Substitutions in a helical minibinder against a DUF1893 protein

The target is a DUF1893 domain-containing protein from Vagococcus acidifermentans, possibly a single domain of it. Its site is a mostly helical surface near the C-terminus, bordered by loops.

Target sequence: MKATDKKAIPNMNQLKKLSTYSLVCLVDKESQTVLFEETVHPHSKLAMYAFSNKDTLKNKKLELYANQVGLVIATLTTLIPFEHVFSKIMSKPAEKICIEKKIPYTVTDKTIDLIYSSKNPEKICPLEALLVDLSSNEAMRYLSGKYNNND

Starting binder, 91 residues: SEEERELRRYLRILLKYVEAEIDETEDMIEDLKEENGEENAEELARLRRRLRRLMEKMQIAERMMENPYMPPEQMRRLRALMEMFREFLRR

Co-folded model of the target and the binder:
């Protein structure tokens, strides 16, 4: 476990979910309500959810629990506020963004170069591979162009 | 040359973009196949056509990447694609 923010006490029920491959779970910290939970292409579905609900989510204290945290989630930190990101595995580019933006995070297993495909754990996630070559602004515009139907 | 190196960098990014679009299109097809009924047949056909066109684009880009020489016409086409991609990302 990284020492960057050990003060946060995670929800143990949600922590157990980190062992589920490809799980992404977004929790309202104050109500302890699960707002979003997916195991099938969860990062793109989280992005769609975040863009559709950004005005509501900005008013909440959010905790993210994810088996893998990569550049999609790290890019979304500029769209909605995360009180804490709890991950089993985090990519190095995503960790760099969390550090730079001072987003509290926990990595329970390890950091890796790039996260894996939710469909095939032997393959690098194609979206991660693309976003690592983009600036933060370019990454956000790409995700917005694909998932923000209101704009 | 420096321009060729930059254009090959953008070609590599374009390949990654096309691969990400293929992956998403495959996901959408899988999701629709889990749904029942005739109402999905036209959308499935549309997505399969999109997947085929994306795969063709990937093959073209891969062949350009493997070519150690880049004729002036290919350089011009790559430059145009780069500008379109940059403009898309700037919006």
């Amino acid at each position: 476990m990284k020492a960057t923010d050990k003060k946060a006490i995670p929800n143990m029920n949600q922590l157990k979910k980190l062992s589920t491959y490809s799980l992404v779970c977004l929790v309202d910290k104050e109500s302890q309500t699960v707002l979003f939970e997916e195991t099938v292409h969860p990062h793109s579905k989280l992005a769609m959810y975040a863009f559709s609900n950004k005005d509501t989510l900005k008013n909440k204290k959010l905790e993210l629990y994810a088996n893998q945290v990569g550049l999609v989630i790290a890019t979304l930190t500029t769209l909605i506020p995360f009180e804490h990101v709890f991950s089993k595995i985090m990519s190095k580019p995503a960790e760099k963004i969390c550090i730079e933006k001072k987003i509290p995070y926990t990595v329970t297993d390890k950091t890796i170069d790039l996260i894996y495909s939710s469909k095939n754990p032997e393959k690098i996630c194609p979206l991660e591979a693309l976003l690592v070559d983009l600036s933060s602004n370019e990454a956000m515009r790409y995700l917005s162009g694909k998932y923000n139907n209101n704009d | 040359s420096e321009e060729e190196r930059e254009l090959r960098r953008y070609l590599r990014i374009l390949l990654k973009y096309v691969e990400a679009e293929i992956d998403e299109t495959e996901d959408m097809i899988e999701d629709l196949k889990e749904e029942n009924g005739e109402e999905n047949a036209e959308e499935l056909a549309r997505l399969r056509r999109r997947l085929r066109r994306l795969m063709e684009k990937m093959q073209i880009a891969e062949r350009m990447m493997e070519n150690p020489y880049m004729p002036p016409e290919q350089m011009r086409r790559l430059r145009a694609l780069m500008e379109m991609f940059r403009e898309f990302l700037r919006r």

The site includes nonpolar Pro126, Leu127 and Leu130, aromatic Tyr142 and Tyr147, and charged Lys119, Lys123, Asp133 and Lys146. Below, His41, Ser44 and residues numbered above 100 belong to the target, and all others to the binder. The structures, and the effect of each change on binding, are computed rather than measured. Each trial is compared with the parent, the best design up to that point.

Trial 1 makes Ala20→Pro and Asp23→Glu in the binder's first helix. Ala20 rests on target Pro126 and Leu127, while Asp23 touches Pro126 and forms a salt bridge with Lys119. The pair is predicted to be severely damaging, and no reliable complex emerges. Proline lacks the backbone NH needed for helical hydrogen bonding and is the likelier cause, though it is not tested alone.

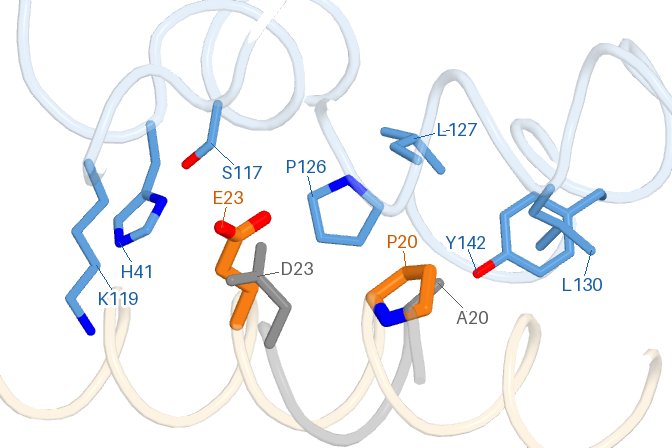
Ala20→Pro and Asp23→Glu near Lys119, Pro126 and Leu127, with old side chains gray, new ones orange and target residues blue. Dashes in these pictures mark polar contacts in a single prediction; the text goes by what most predictions agree on, which may be fewer bonds.

Trial 2 combines Ile13→Thr, Tyr17→Phe, Glu19→Asn and Glu21→Leu. Ile13 grazes Leu130, Asp133 and Leu134, and Tyr17 lies against Leu130 and Tyr142. Glu19 pairs with Lys123, while Glu21 pairs with Lys146 and hydrogen-bonds to Tyr142. The variant ranks far lower, and its placement is uncertain. Removing two acids that face target lysines is a plausible reason.

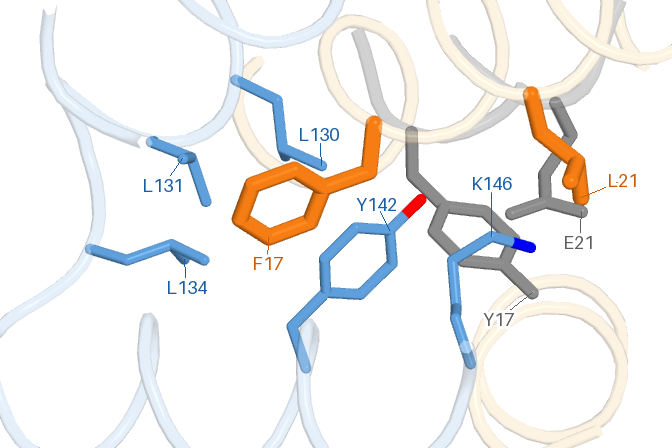
Tyr17→Phe and Glu21→Leu, laid onto the parent's pose, near target Leu130, Tyr142 and Lys146.

Trial 3 introduces Ala20→Val, Lys57→Gln, Phe88→Ala and Arg90→Asn. Ala20 meets Pro126 and Leu127, and Phe88, in the third helix, meets Tyr142. Arg90 only brushes Arg141, and Lys57 has no lasting target contact. The set is predicted to be advantageous and becomes the parent. Val20 adds Leu130 and Tyr142 to alanine's contacts, Ala88 still reaches Tyr142, and binder Phe85 now meets Leu130. Gln57 and Asn90 do not engage the target. Valine's two methyl groups may fill the nonpolar patch better, although no substitution is isolated.

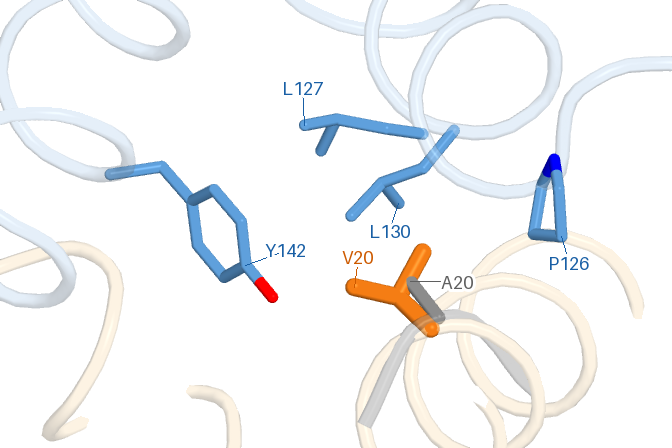
Ala20→Val among target Pro126, Leu127, Leu130 and Tyr142.

Trial 4 makes Tyr17→Met and Val20→Trp, where tyrosine contacts Tyr142 and valine sits in the nonpolar patch. By the model, this variant is less likely to bind. Met17 touches Leu130 and Tyr142. Trp20 reaches Lys146 and hydrogen-bonds to Tyr147 but gives up Leu130 and Tyr142, and Glu21 loses its hydrogen bond. The indole may be too large to sit where valine does.

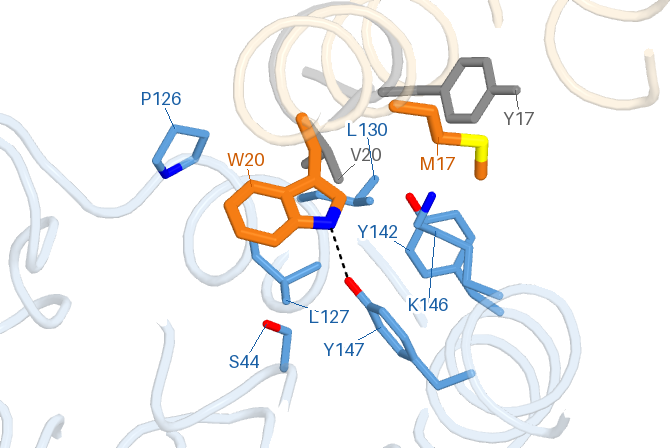
Val20→Trp and Tyr17→Met near target Leu130, Tyr142, Lys146 and Tyr147.

Trial 5 applies Tyr17→Asn, Glu21→Asp, Asp23→Arg and Asp27→Gln. Tyr17 and Glu21 engage Tyr142, Glu21 also pairs with Lys146, and both aspartates pair with Lys119. A large loss is predicted, with no dependable binding mode. Exchanging two acids near Lys119 for a cation and an amide probably turns attraction into repulsion, and the shorter residues at 17 and 21 may add to the cost.

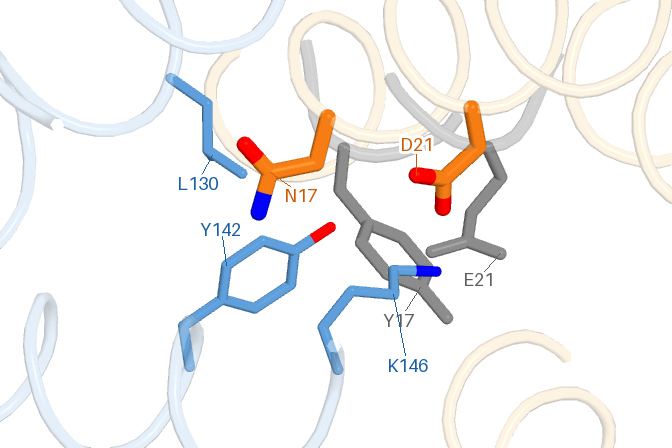
Tyr17→Asn and Glu21→Asp, laid onto the parent's pose, near target Leu130, Tyr142 and Lys146.

Trial 6 pairs Glu21→Trp with Asp27→Thr. Glu21 links Tyr142 and Lys146, while Asp27 lies against His41 and bridges to Lys119. The combination is predicted to be very harmful. Trp21 finds no stable partner, Thr27 keeps only His41, and binder Ile13, Phe85 and Ala88 lose contacts. Neither neutral side chain can replace a salt bridge, which likely loosens the interface.

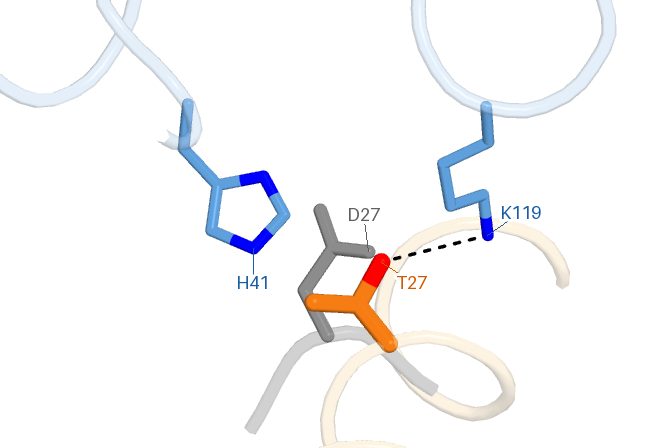
Asp27→Thr beside target His41 and Lys119.

Trial 7 makes Glu19→Arg, Glu21→Lys, Asp27→Ala and Leu89→Phe. Here Glu19 touches Pro126, and Glu21 and Asp27 pair with lysines. Leu89 contacts Leu134 and Tyr142, with a backbone hydrogen bond to Arg141. The design ranks much lower. Arg19 scarcely reaches Pro126, Lys21 disengages, Ala27 retains only His41 and Phe89 only Tyr142. Added positive charge probably suits this lysine-rich surface poorly.

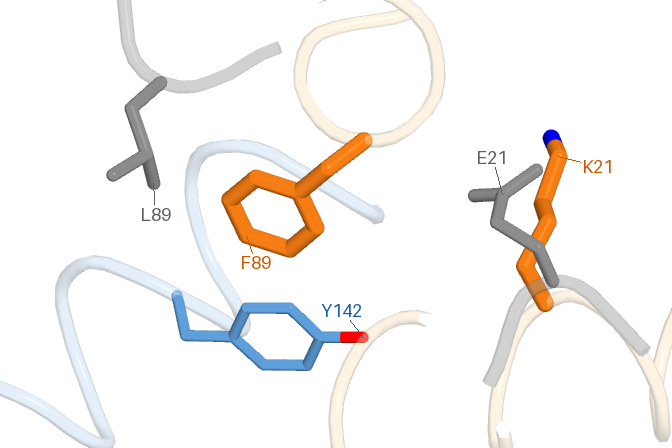
Leu89→Phe and Glu21→Lys near target Tyr142, with the old binder laid onto the new pose.

Trial 8 tests Glu24→Trp and Met84→Glu. Glu24 lies along Lys146 and forms a salt bridge with it, whereas Met84 has no persistent target contact. The result is a predicted gain, and both substitutions enter the parent. Trp24 rests against Lys146 and Tyr147, Glu84 stays off the target, and Leu89 releases Tyr142. A broad ring covering the lysine's aliphatic stem and the tyrosine may outweigh the lost ion pair, especially as Glu21 still pairs with Lys146.

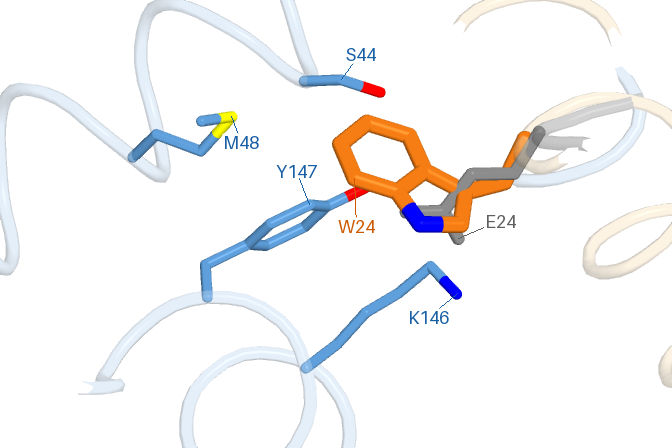
Glu24→Trp near target Lys146 and Tyr147.

Trial 9 makes Leu14→Tyr in the first helix and Glu38→Pro in the second, at positions with no regular target contact. The change is predicted to be damaging. Neither new residue engages the target, yet Phe85 and Ala88 lose their contacts while Asn90 gains a hydrogen bond to Arg141. The cause is unclear, but may lie in the binder's own packing.

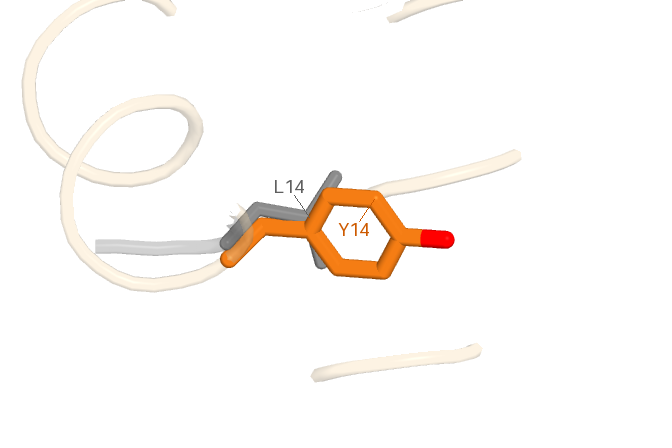
Leu14→Tyr, with no target residue close enough to be drawn.

Trial 10 combines Tyr17→Val, Asp31→Gln, Phe85→Asp and Ala88→Ile. Tyr17 covers Leu130 and Tyr142, Phe85 and Ala88 touch those two respectively, and Asp31 grazes His41. The model finds binding far less likely. Val17 keeps both partners, but the other three new residues have none. Val20 and Glu21 also lose Tyr142, despite fresh contacts such as an Arg9 salt bridge to Glu138. A smaller residue at 17 and a charge at 85 probably weaken the nonpolar centre.

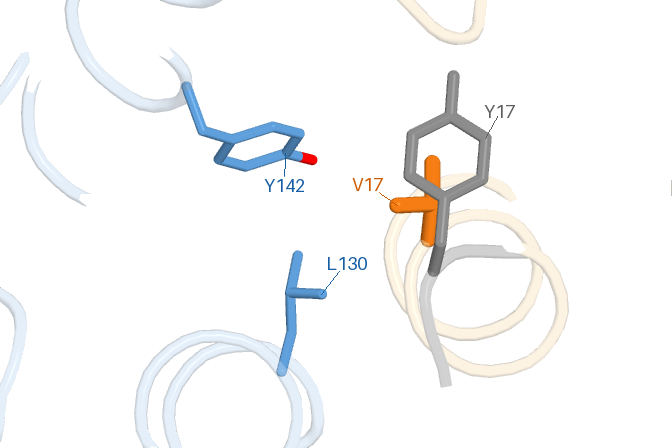
Tyr17→Val beside target Leu130 and Tyr142.

Trial 11 introduces Val18→His and Trp24→Asp. Val18 has no sustained target contact, and Trp24 spans Lys146 and Tyr147. This design ranks lower. His18 stays off the target, Asp24 forms a salt bridge to Lys146 but misses Tyr147, and Phe85 and Ala88 detach. Together with trial 8, this suggests that aromatic packing serves position 24 better than an acid, although both trials include a second substitution.

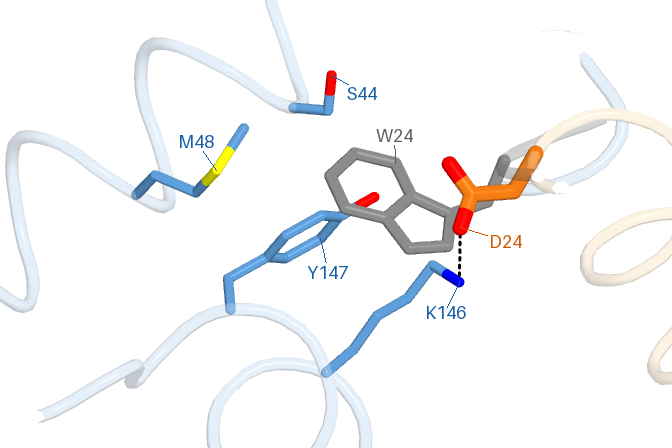
Trp24→Asp near target Lys146 and Tyr147.

Trial 12 makes Ile13→Glu and Asp27→Glu. Ile13 leans on Asp133, and Asp27 engages His41 and Lys119. The prediction is a large loss. Glu13 leaves the target, and binder Lys16 loses Ala129 and Leu130. Glu27 keeps His41 but trades Lys119 for a hydrogen bond to Ser44. Asp133 may repel the new acid at 13, and side-chain length may matter alongside charge at 27.

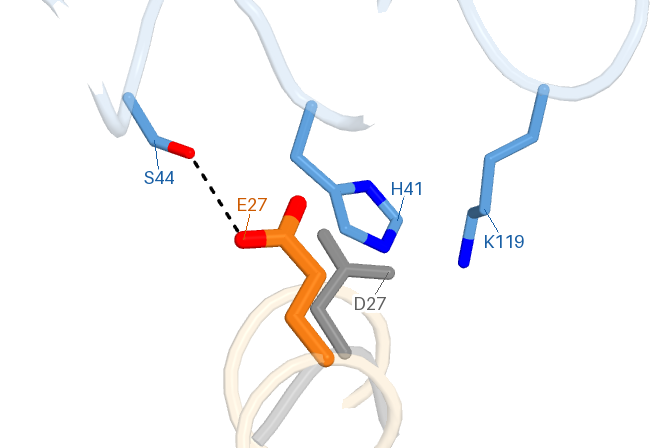
Asp27→Glu near target His41, Ser44 and Lys119.

Trial 13 applies Ile13→Tyr, Glu19→Asn, Leu89→Ile and Arg91→Glu. Ile13 touches Asp133 and Glu19 pairs with Lys123. Leu89 contacts Leu134, Glu138 and Arg141, while Arg91 hydrogen-bonds to the Gly145 backbone. The set is predicted to be strongly harmful. Tyr13, Ile89 and Glu91 all disengage, Asn19 is left with marginal contacts, and Glu21 loses its hydrogen bond. Releasing the binder's C-terminus together with a salt bridge could account for the decline.

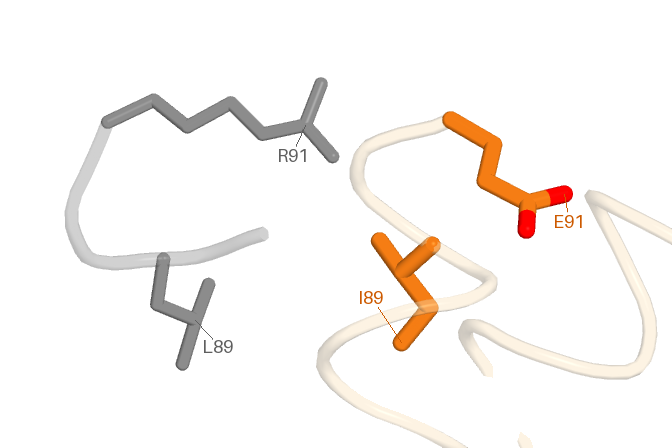
Leu89→Ile and Arg91→Glu, with the old binder laid onto the new pose and no target residue near enough to be drawn.

Trial 14 makes Ile13→Val, Tyr17→Asn, Asp31→Gln and Asn90→Asp. Ile13 meets Asp133, Tyr17 covers Leu130 and Tyr142, and the other two only skim His41 and Arg141. The variant ranks far below the parent, and the binder shifts on the target. Asn17 keeps both partners and hydrogen-bonds to Tyr142, but Val20 loses Leu130 and Tyr142, and Glu21 loses Tyr142. Val13 makes only glancing contacts. The smaller side chains may fail to hold the first helix in place.

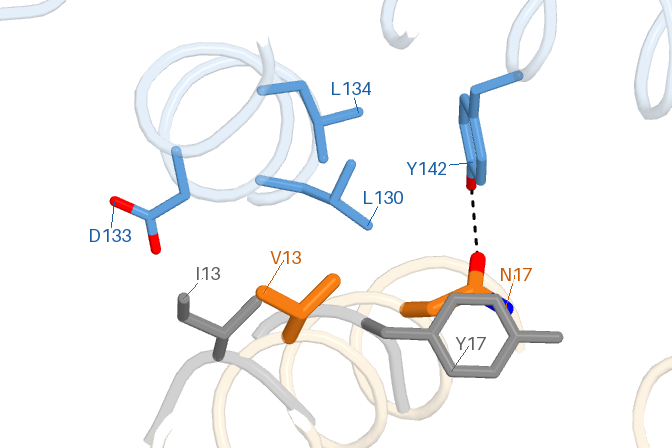
Tyr17→Asn and Ile13→Val near target Leu130, Asp133, Leu134 and Tyr142.

Trial 15 pairs Lys16→Glu with Phe85→Asp. Both old residues touch Leu130, and Lys16 also bridges to Asp133 and hydrogen-bonds to the Ala129 backbone. The substitutions are predicted to be highly damaging. Glu16 keeps Leu130 but sits close to the like-charged Asp133, and Asp85 disengages. Binder Arg12 picks up a salt bridge to Asp133, apparently too little to offset the repulsion and lost packing.

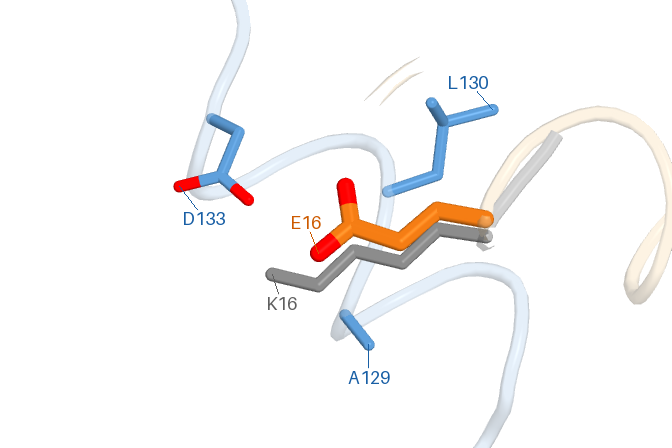
Lys16→Glu near target Ala129, Leu130 and Asp133.

The best design comes from trial 8 and carries Ala20→Val, Glu24→Trp, Lys57→Gln, Met84→Glu, Phe88→Ala and Arg90→Asn. It ranks far higher than the start, and its interface is predicted with confidence.

Final binder: SEEERELRRYLRILLKYVEVEIDWTEDMIEDLKEENGEENAEELARLRRRLRRLMEQMQIAERMMENPYMPPEQMRRLRALMEEFREALNR

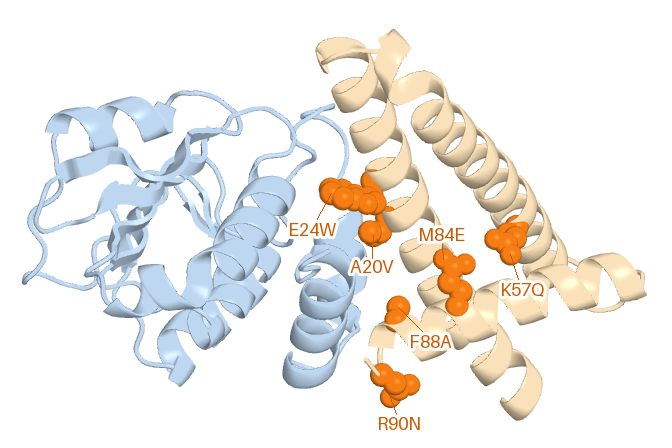
The final complex, with the target pale blue, the binder pale orange and side chains that differ from the start as orange spheres.

Although every trial changes several residues at once, the predictions favor a consistent pattern. At the centre, they favor a compact nonpolar residue such as valine at binder position 20, with Tyr17 and Phe85 helping to cover target Leu130, and a broad aromatic at 24 against Lys146 and Tyr147. Around it, they favor complementary charges: Lys16 for Asp133, Glu19 for Lys123, Glu21 for Lys146 and Tyr142, and Asp23, Glu26 and Asp27 for Lys119. Ile13, Ala88, Leu89 and Arg91 complete the interface. The predictions weigh against proline or tryptophan at 20, small residues at 17, acids at 13, 16 or 85, and neutral or positive replacements for the acids at 19, 21 and 27.